The antibody covers a patch of acyl-CoA thioester hydrolase from Pseudomonadota made mainly of two helical stretches and their neighbouring loops. The structures described here are models, and every effect on binding is calculated rather than measured.

Target sequence: MKPSADSRSDYFWFTQMSTKFQDNDIYGHLNNNIHSQFIDNAVNLFLHQEGGLNMADDPIIGLIVNSGCDYFKELGWPEHQNIDVGVRVNKIGRSSVQYAAALFAPGDDEAAAQGHFTHVWIDRESRAAVEIPPALRSAMESVLRKTE

Starting antibody Fv: VH: EVQLLESGGGLVQPGGSLRLSCAASGFTFDRNLASWVRQAPGKGLEWVSSITAIEDITYYADSVKGRFTISRDNSKNTLYLQMNSLRAEDTAVYYCARNLYGGSGGTQAMHVWGQGTTVTVSS VL: QAVLTQPASLSASPGASASLTCTLRSGINVGNYYIYWYQQKPGSPPQYLLRYYSDSNKQQGSGVPSRFSGSKDASANAGILLISGLQSEDEADYYCMILYSSGYVFGGGTKLTVL

Computed backbone of the complex, before any changes:
């Protein structure tokens, strides 16, 4: 079954990101790696802002262990100089969390692109998995999708 | 109206135990941390403990680890703090606090506070 | 050294401004932290005022007057709560808070007196 585009109401935290001329591929549309960069940047901003993650000082890091992205509409500079990125969490484990994020053109309710990736949280030095800290977990819970 | 109400404070000797309760009304626990914060007489605020809304993961300040236990009973919409091996320095007003669902602050802002319950540890 | 340091007291006149500081200890940088501010009046629990990270990343608490605002002084390694147009009702204790070492850390508080 083909995935369908999510709507803005499927996401619970939003940020705005700017595109640049250099983000386009030769066809005048965002390169696929740029979509993944926006998704990663939005999730990390969420963790910093709402979860208190301080990458300069914290002894933990999130390692990406899987990812995927679906594309529905073209985005590109200069037509889409700003885009909205919505963030949610699909699943939370003891040390792991799957994020989802979607890119929206301003004024559009349906995603132009959407993706997910999974962090496993580890101690920076030992590389052993660690329990997600309370502030990060609280932030992740606040945007956890509702299950049926 | 959204309210938190603490109870269970009192006078206790060093080494004794107390259990504090925090009843919520006007809302149920949401997706955010529920916390205990204390204030010694004439002193500032000190975070004591937090519990997550999902999975009941617990966190403690170093000063209380191994002595205090935070818990929650969703059927009674109540947060608890079991305090064991009490010391004179645990004397304080104990507040419970939490975020409101959809509140204007970040997930870490403590929007709703109770009136506090007083614990006095004295021989 | 305490993680957060606040002056014990500050006085200001009605209608003036007060600037309350929250200094982070050396070794950590105020530019990397969201600074939360709380007001506590005598006999009452604290109330959330605002959060400040930068001018483009800040949040006012619900119902908190716009005369309360946050900022940072990078050279002093400090968060700042500015209260302009002081009113007698602003006389209270003010606490800053950050997330540090996977927990909440409060400053010692500043008693603001409005004379």
């Amino acid at each position: 079954m083909k995935p369908s585009a999510d709507s803005r109401s499927d996401y619970f935290w939003f940020t705005q990101m700017s595109t640049k001329f250099q983000d386009n591929d030769i066809y005048g549309h965002l390169n696929n790696n740029i979509h993944s960069q926006f998704i990663d940047n939005a999730v990390n901003l969420f963790l910093h802002q709402e979860g208190g993650l301080n990458m300069a000082d914290d002894p933990i890091i999130g390692l990406i262990v899987n990812s995927g992205c679906d594309y529905f509409k073209e985005l590109g500079w200069p037509e889409h100089q700003n885009i909205d990125v919505g963030v949610r969490v699909n699943k939370i484990g003891r040390s792991s969390v799957q994020y989802a994020a979607a890119l929206f053109a301003p004024g559009d309710d349906e995603a132009a692109a959407q993706g997910h990736f999974t962090h496993v949280w580890i101690d920076r030095e030992s590389r052993a998995a660690v329990e997600i800290p309370p502030a990060l977990r609280s932030a992740m819970e606040s945007v956890l999708r509702k299950t049926e | 109206e959204v309210q938190l109400l603490e109870s269970g404070g009192g006078l206790v000797q060093p080494g004794g135990s107390l259990r504090l309760s925090c009843a919520a009304s006007g809302f149920t626990f949401d997706r955010n941390l529920a916390s205990w914060v204390r204030q010694a007489p004439g002193k500032g605020l000190e975070w004591v403990s937090s519990i997550t809304a999902i999975e009941d993961i617990t966190y403690y300040a170093d000063s209380v680890k191994g002595r205090f236990t935070i818990s929650r009973d969703n059927s009674k919409n109540t947060l608890y703090l079991q305090m064991n091996s009490l010391r004179a320095e645990d004397t304080a007003v104990y507040y419970c606090a939490r975020n409101l669902y959809g509140g204007s602050g970040g997930t870490q802002a403590m929007h709703v506070w109770g009136q506090g319950t007083t614990v006095t540890v004295s021989s | 050294q305490a993680v957060l340091t606040q002056p014990a007291s500050l006085s200001a006149s009605p209608g003036a401004s007060a600037s309350l500081t929250c200094t982070l200890r050396s070794g950590i940088n105020v530019g990397n932290y969201y600074i939360y501010w709380y007001q506590q009046k005598p006999g009452s629990p604290p109330q959330y005022l605002l959060r400040y990270y930068s001018d483009s990343n800040k949040q006012q608490g619900s119902g908190v007057p716009s005369r309360f605002s946050g900022s940072k002084d990078a050279s002093a390694n400090a968060g700042i709560l500015l209260i302009s147009g002081l009113q007698s009702e602003d006389e209270a204790d003010y606490y800053c808070m950050i997330l540090y070492s996977s927990g909440y850390v409060f400053g010692g508080g500043t008693k603001l007196t409005v004379l």

Numbering is sequential along each chain, not by an antibody scheme. Each mutant is made from and compared with the baseline, the best design so far.

## Light-chain G103T

With light-chain G103T in CDR-L3, predicted binding is much stronger. Glycine makes no lasting contact, whereas threonine rests against target P134, probably filling space that was empty. Heavy-chain Y59 also gains a hydrogen bond to target R137, although heavy-chain R31 leaves target S142 and L144. This mutant becomes the baseline.

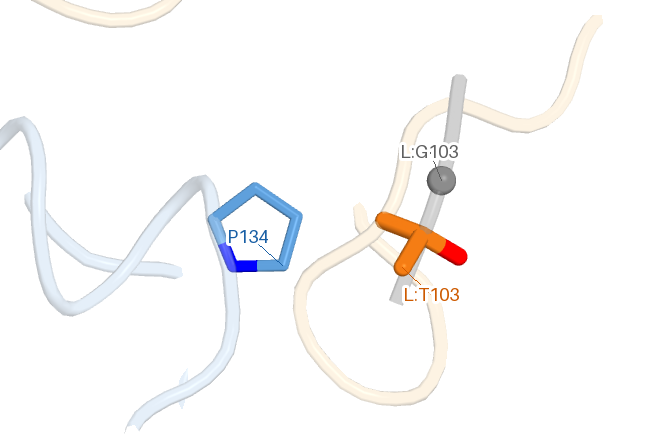
Light-chain G103T beside target P134, with the old residue gray, the new one orange and the target blue. The close-ups each come from a single predicted structure, whose polar contacts are dashed; some don't hold up in repeat predictions, and the text doesn't count them.

## Light-chain N32S + S101R

Light-chain N32S + S101R ranks higher. In CDR-L1, position 32 bonds to target N54 through its backbone, which serine does too. In CDR-L3, position 101 trades a backbone hydrogen bond to target D58 for packing against target P59. Arginine may suit this acidic stretch, but neither edit can be credited alone. Both are carried forward.

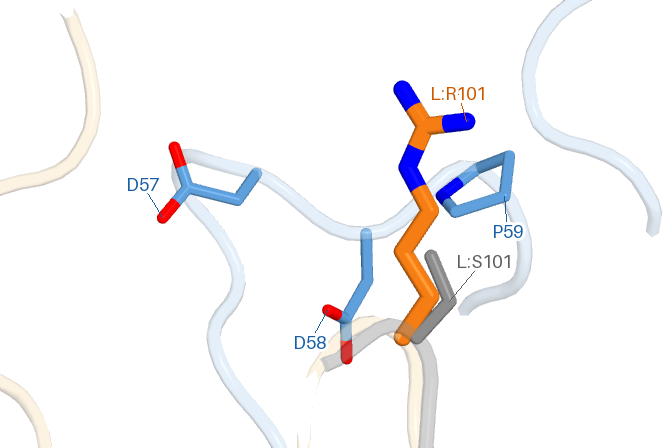
Light-chain S101R with target D57, D58 and P59.

## Heavy-chain T52Y + Y101R

Heavy-chain T52Y + Y101R is strongly disfavored by the calculation. Position 52 in CDR-H2 still touches target R137 and E141, and position 101 in CDR-H3 still touches target S142, so the contacts do not explain the drop. A crowded tyrosine or a poorly accommodated arginine could be responsible.

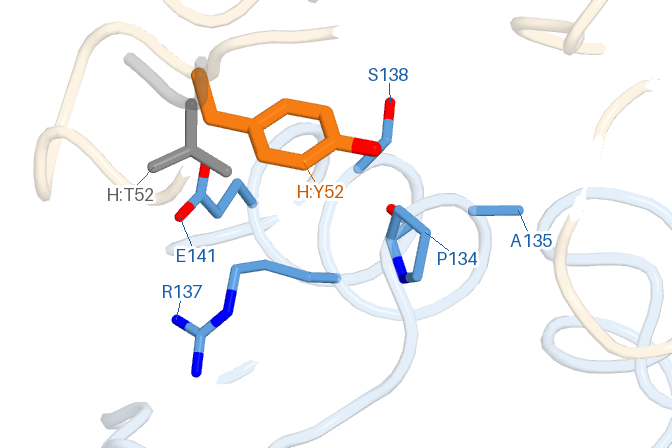
Heavy-chain T52Y with target P134, A135, R137, S138 and E141.

## Heavy-chain Y101F

Heavy-chain Y101F leaves predicted binding about the same. Phenylalanine lies against target S142 just as tyrosine does, which suggests that the hydroxyl adds little. The baseline keeps its tyrosine.

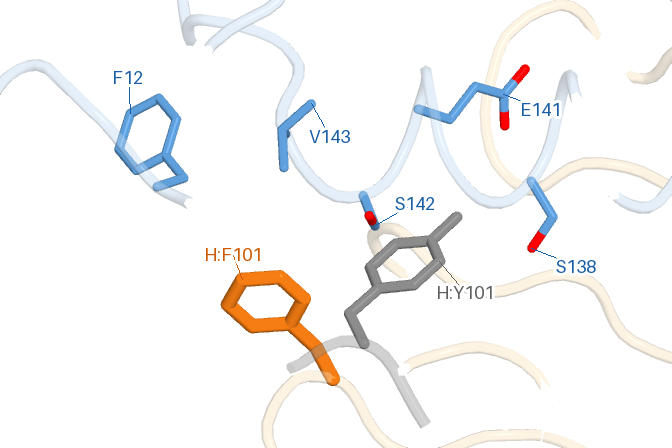
Heavy-chain Y101F with target F12, S138, E141, S142 and V143.

## Light-chain Y33L

Light-chain Y33L, in CDR-L1, is a much poorer predicted binder. Tyrosine lies against target N54 and hydrogen-bonds to target D57, while leucine only grazes N54 and has no hydroxyl to offer D57. This site appears to use the tyrosine's reach, and perhaps its polar tip.

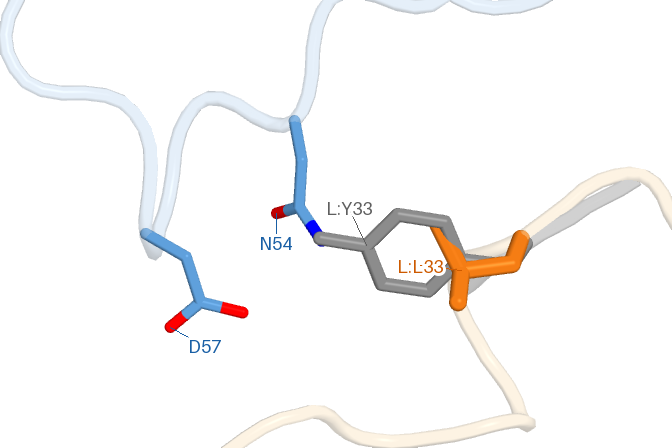
Light-chain Y33L with target N54 and D57.

## Heavy-chain A53N

Heavy-chain A53N, in CDR-H2, ranks about level with the baseline. The backbone hydrogen bond to target E141 gives way to a faint contact, while light-chain S102 gains a bond to the backbone of target G51. These shifts may offset each other, and the edit is not kept.

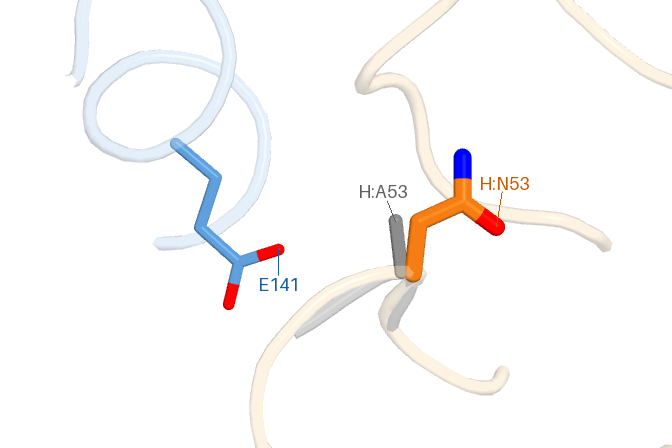
Heavy-chain A53N beside target E141.

## Light-chain R51Y

With the framework edit light-chain R51Y, the modelled interface deteriorates sharply. Arginine forms a salt bridge with target E50, whereas the uncharged tyrosine finds no stable partner. Light-chain Y34 also loses its packing against target H48, and light-chain N57 its bond to target Q49. The charge pair probably helps hold the light chain against this helix.

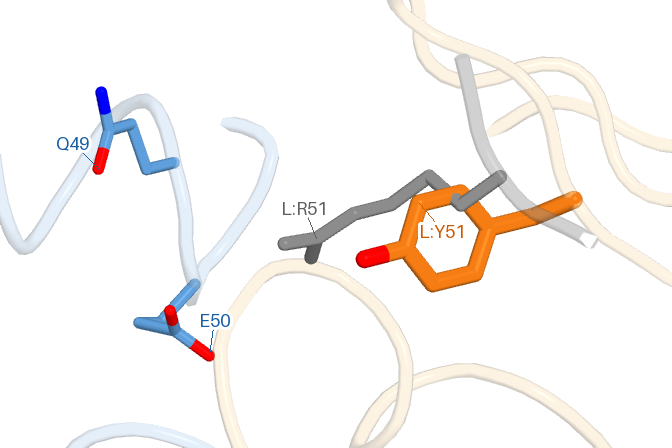
Light-chain R51Y with target Q49 and E50.

## Heavy-chain Q108H + light-chain Y34Q

For heavy-chain Q108H + light-chain Y34Q, predicted binding is much weaker. In CDR-H3, histidine keeps the hydrogen bond to the backbone of target E50 but loses those to target A135 and S138. In CDR-L1, glutamine bonds to the backbone of target Q49 but does not reproduce the ring's packing against target H48 and Q49. The salt bridge from light-chain R51 also breaks. This mutant alone cannot show which edit matters more.

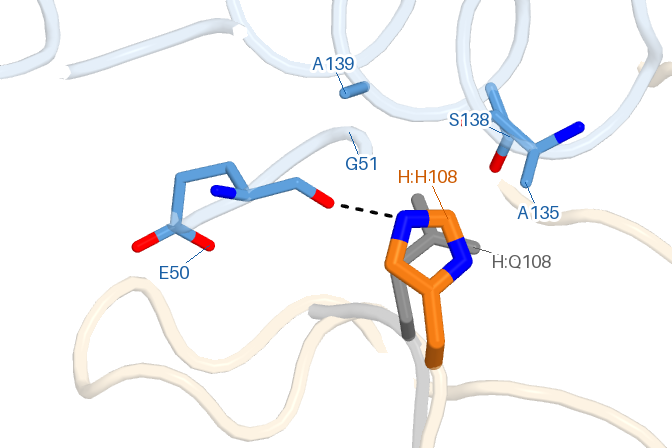
Heavy-chain Q108H with target E50, G51, A135, S138 and A139.

## Heavy-chain L33H + I54R

Heavy-chain L33H + I54R ranks lower. In CDR-H1, histidine retains leucine's contact with target S138 and adds target P134. In CDR-H2, arginine stays against target L144 but loses isoleucine's packing against target E141. Both edits put polar groups where hydrocarbon meets the target, so either could carry the cost.

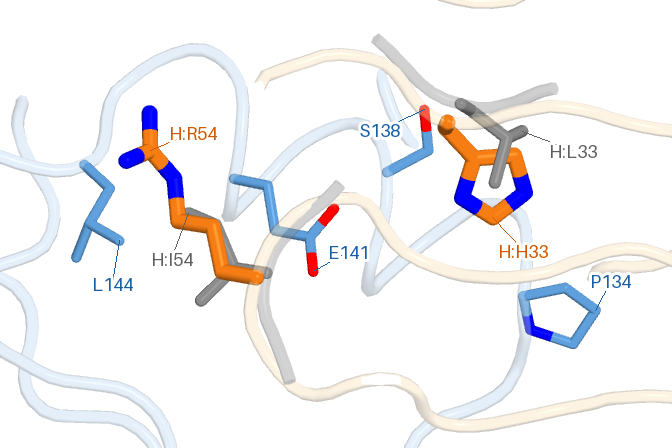
Heavy-chain L33H + I54R with target P134, S138, E141 and L144.

## Heavy-chain L33K

The single edit heavy-chain L33K gives a far poorer predicted binder. Leucine sits against target S138, which lysine hardly contacts. Heavy-chain Y59 also loses its bond to the backbone of target I132 and its packing against target P133. A charge without a partner may be unsettling the neighbouring loop.

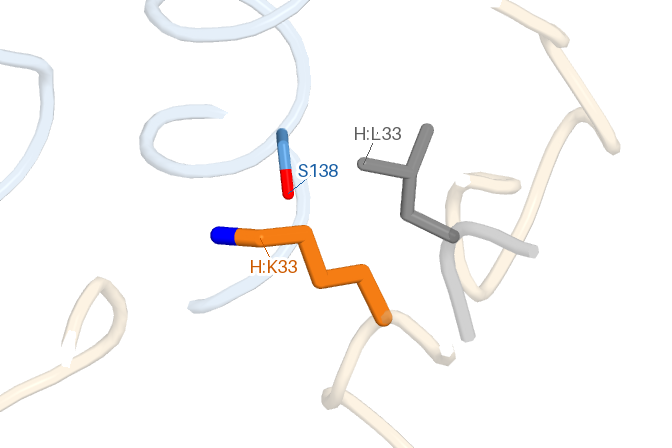
Heavy-chain L33K beside target S138.

## Heavy-chain L33V + G103E

With heavy-chain L33V + G103E, the ranking hardly moves. Valine preserves the contact with target S138, so a smaller nonpolar side chain seems adequate. Position 103 in CDR-H3 has no lasting target contact as either glycine or glutamate. Neither edit is carried forward.

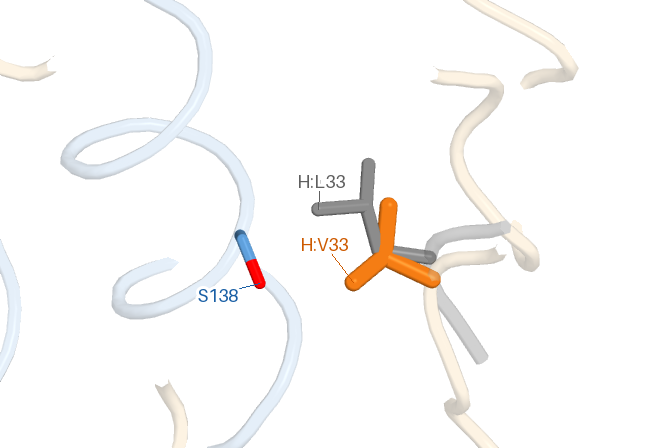
Heavy-chain L33V beside target S138.

## Heavy-chain T52S

Heavy-chain T52S is favored by the calculation. Serine stays against target R137 but gives up threonine's contact with target E141. Around it, heavy-chain L33, I54 and I57 gain packing against target P134, I92 and R94, respectively, although CDR-H3 loses some contacts with target E50 and A135. Removing a methyl group may let CDR-H2 and its neighbours settle closer, which would also fit the result for the pair containing the bulky T52Y. This mutant becomes the baseline.

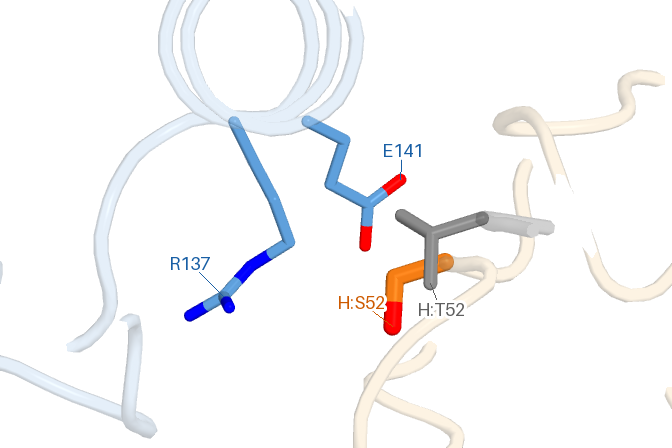
Heavy-chain T52S with target R137 and E141.

## Heavy-chain L33Y + light-chain Y34H

Heavy-chain L33Y + light-chain Y34H ranks far lower. The new heavy-chain tyrosine keeps leucine's contacts with target P134 and S138 and adds a hydrogen bond to the P134 backbone, but heavy-chain Q108 loses its hold on S138. The light-chain histidine, like glutamine earlier, bonds to the backbone of target Q49 without packing against target H48 and Q49. That recurring loss is a plausible cause, though added bulk at heavy-chain 33 may contribute.

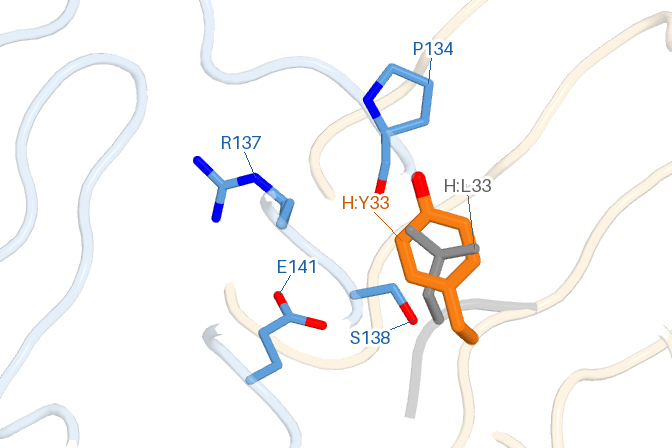
Heavy-chain L33Y with target P134, R137, S138 and E141.

## Heavy-chain Q108H

On its own, heavy-chain Q108H makes little difference to predicted binding and is not kept. Glutamine touches target E50, S138 and A139 and hydrogen-bonds to S138, while histidine has no persistent contact, so visible contacts need not bring a net benefit. The result points to light-chain Y34Q as the likelier liability in the earlier pair, although the baseline has since changed.

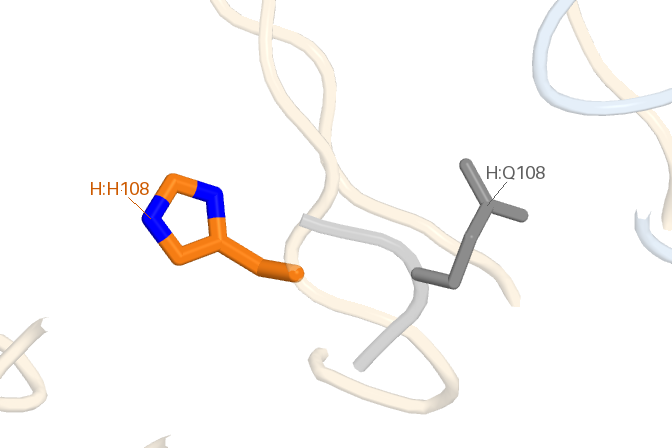
Heavy-chain Q108H, with the old binder laid onto the new pose and no target residue close enough to draw.

## Heavy-chain N99D + light-chain Y36F

With heavy-chain N99D + light-chain Y36F, the modelled interface deteriorates greatly. In CDR-H3, aspartate keeps asparagine's hydrogen bond to target S138, but heavy-chain Q108 loses its bond to that serine, and heavy-chain Y59 its bond to target R137. In CDR-L1, phenylalanine loses only a marginal contact with target Q49. Burying a new negative charge may be costly, but an effect of the missing hydroxyl cannot be excluded.

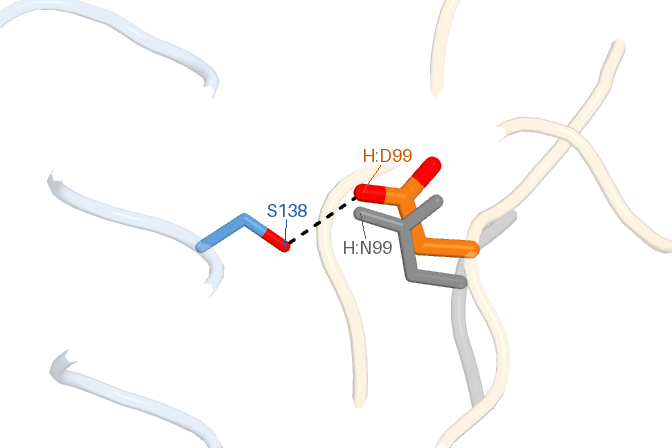
Heavy-chain N99D beside target S138.

## What the predictions favor

The best design combines heavy-chain T52S with light-chain N32S + S101R + G103T. It ranks far higher than the start, and its interface is modelled with confidence.

Final antibody Fv: VH: EVQLLESGGGLVQPGGSLRLSCAASGFTFDRNLASWVRQAPGKGLEWVSSISAIEDITYYADSVKGRFTISRDNSKNTLYLQMNSLRAEDTAVYYCARNLYGGSGGTQAMHVWGQGTTVTVSS VL: QAVLTQPASLSASPGASASLTCTLRSGINVGSYYIYWYQQKPGSPPQYLLRYYSDSNKQQGSGVPSRFSGSKDASANAGILLISGLQSEDEADYYCMILYRSTYVFGGGTKLTVL

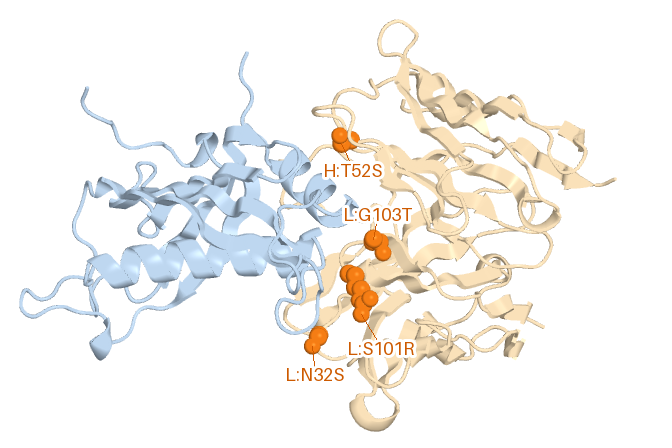
The whole final complex, with the target pale blue, the binder pale orange and the side chains that differ from the start as orange spheres.

Along the target helix from P134 to E141, the predictions favor compact side chains that fit closely: threonine over glycine at light-chain 103, serine over threonine at heavy-chain 52, and leucine or valine at heavy-chain 33. Heavy-chain I54, I57 and Y59 supply the surrounding packing in the model, and the neutral heavy-chain N99 bonds to target S138.

Around target H48 to N54, they favor a positive charge at light-chain 51 to pair with target E50, and tyrosines at light-chain 33 and probably 34. Light-chain S32 and R101 are favored as a pair.

Heavy-chain 53, 101, 103 and 108 each tolerate a replacement without predicted gain. The clearest things to avoid are lysine at heavy-chain 33 and the loss of light-chain R51 or Y33. Paired edits also argue, less firmly, against bulk at heavy-chain 52 and new charges at heavy-chain 54 or 99.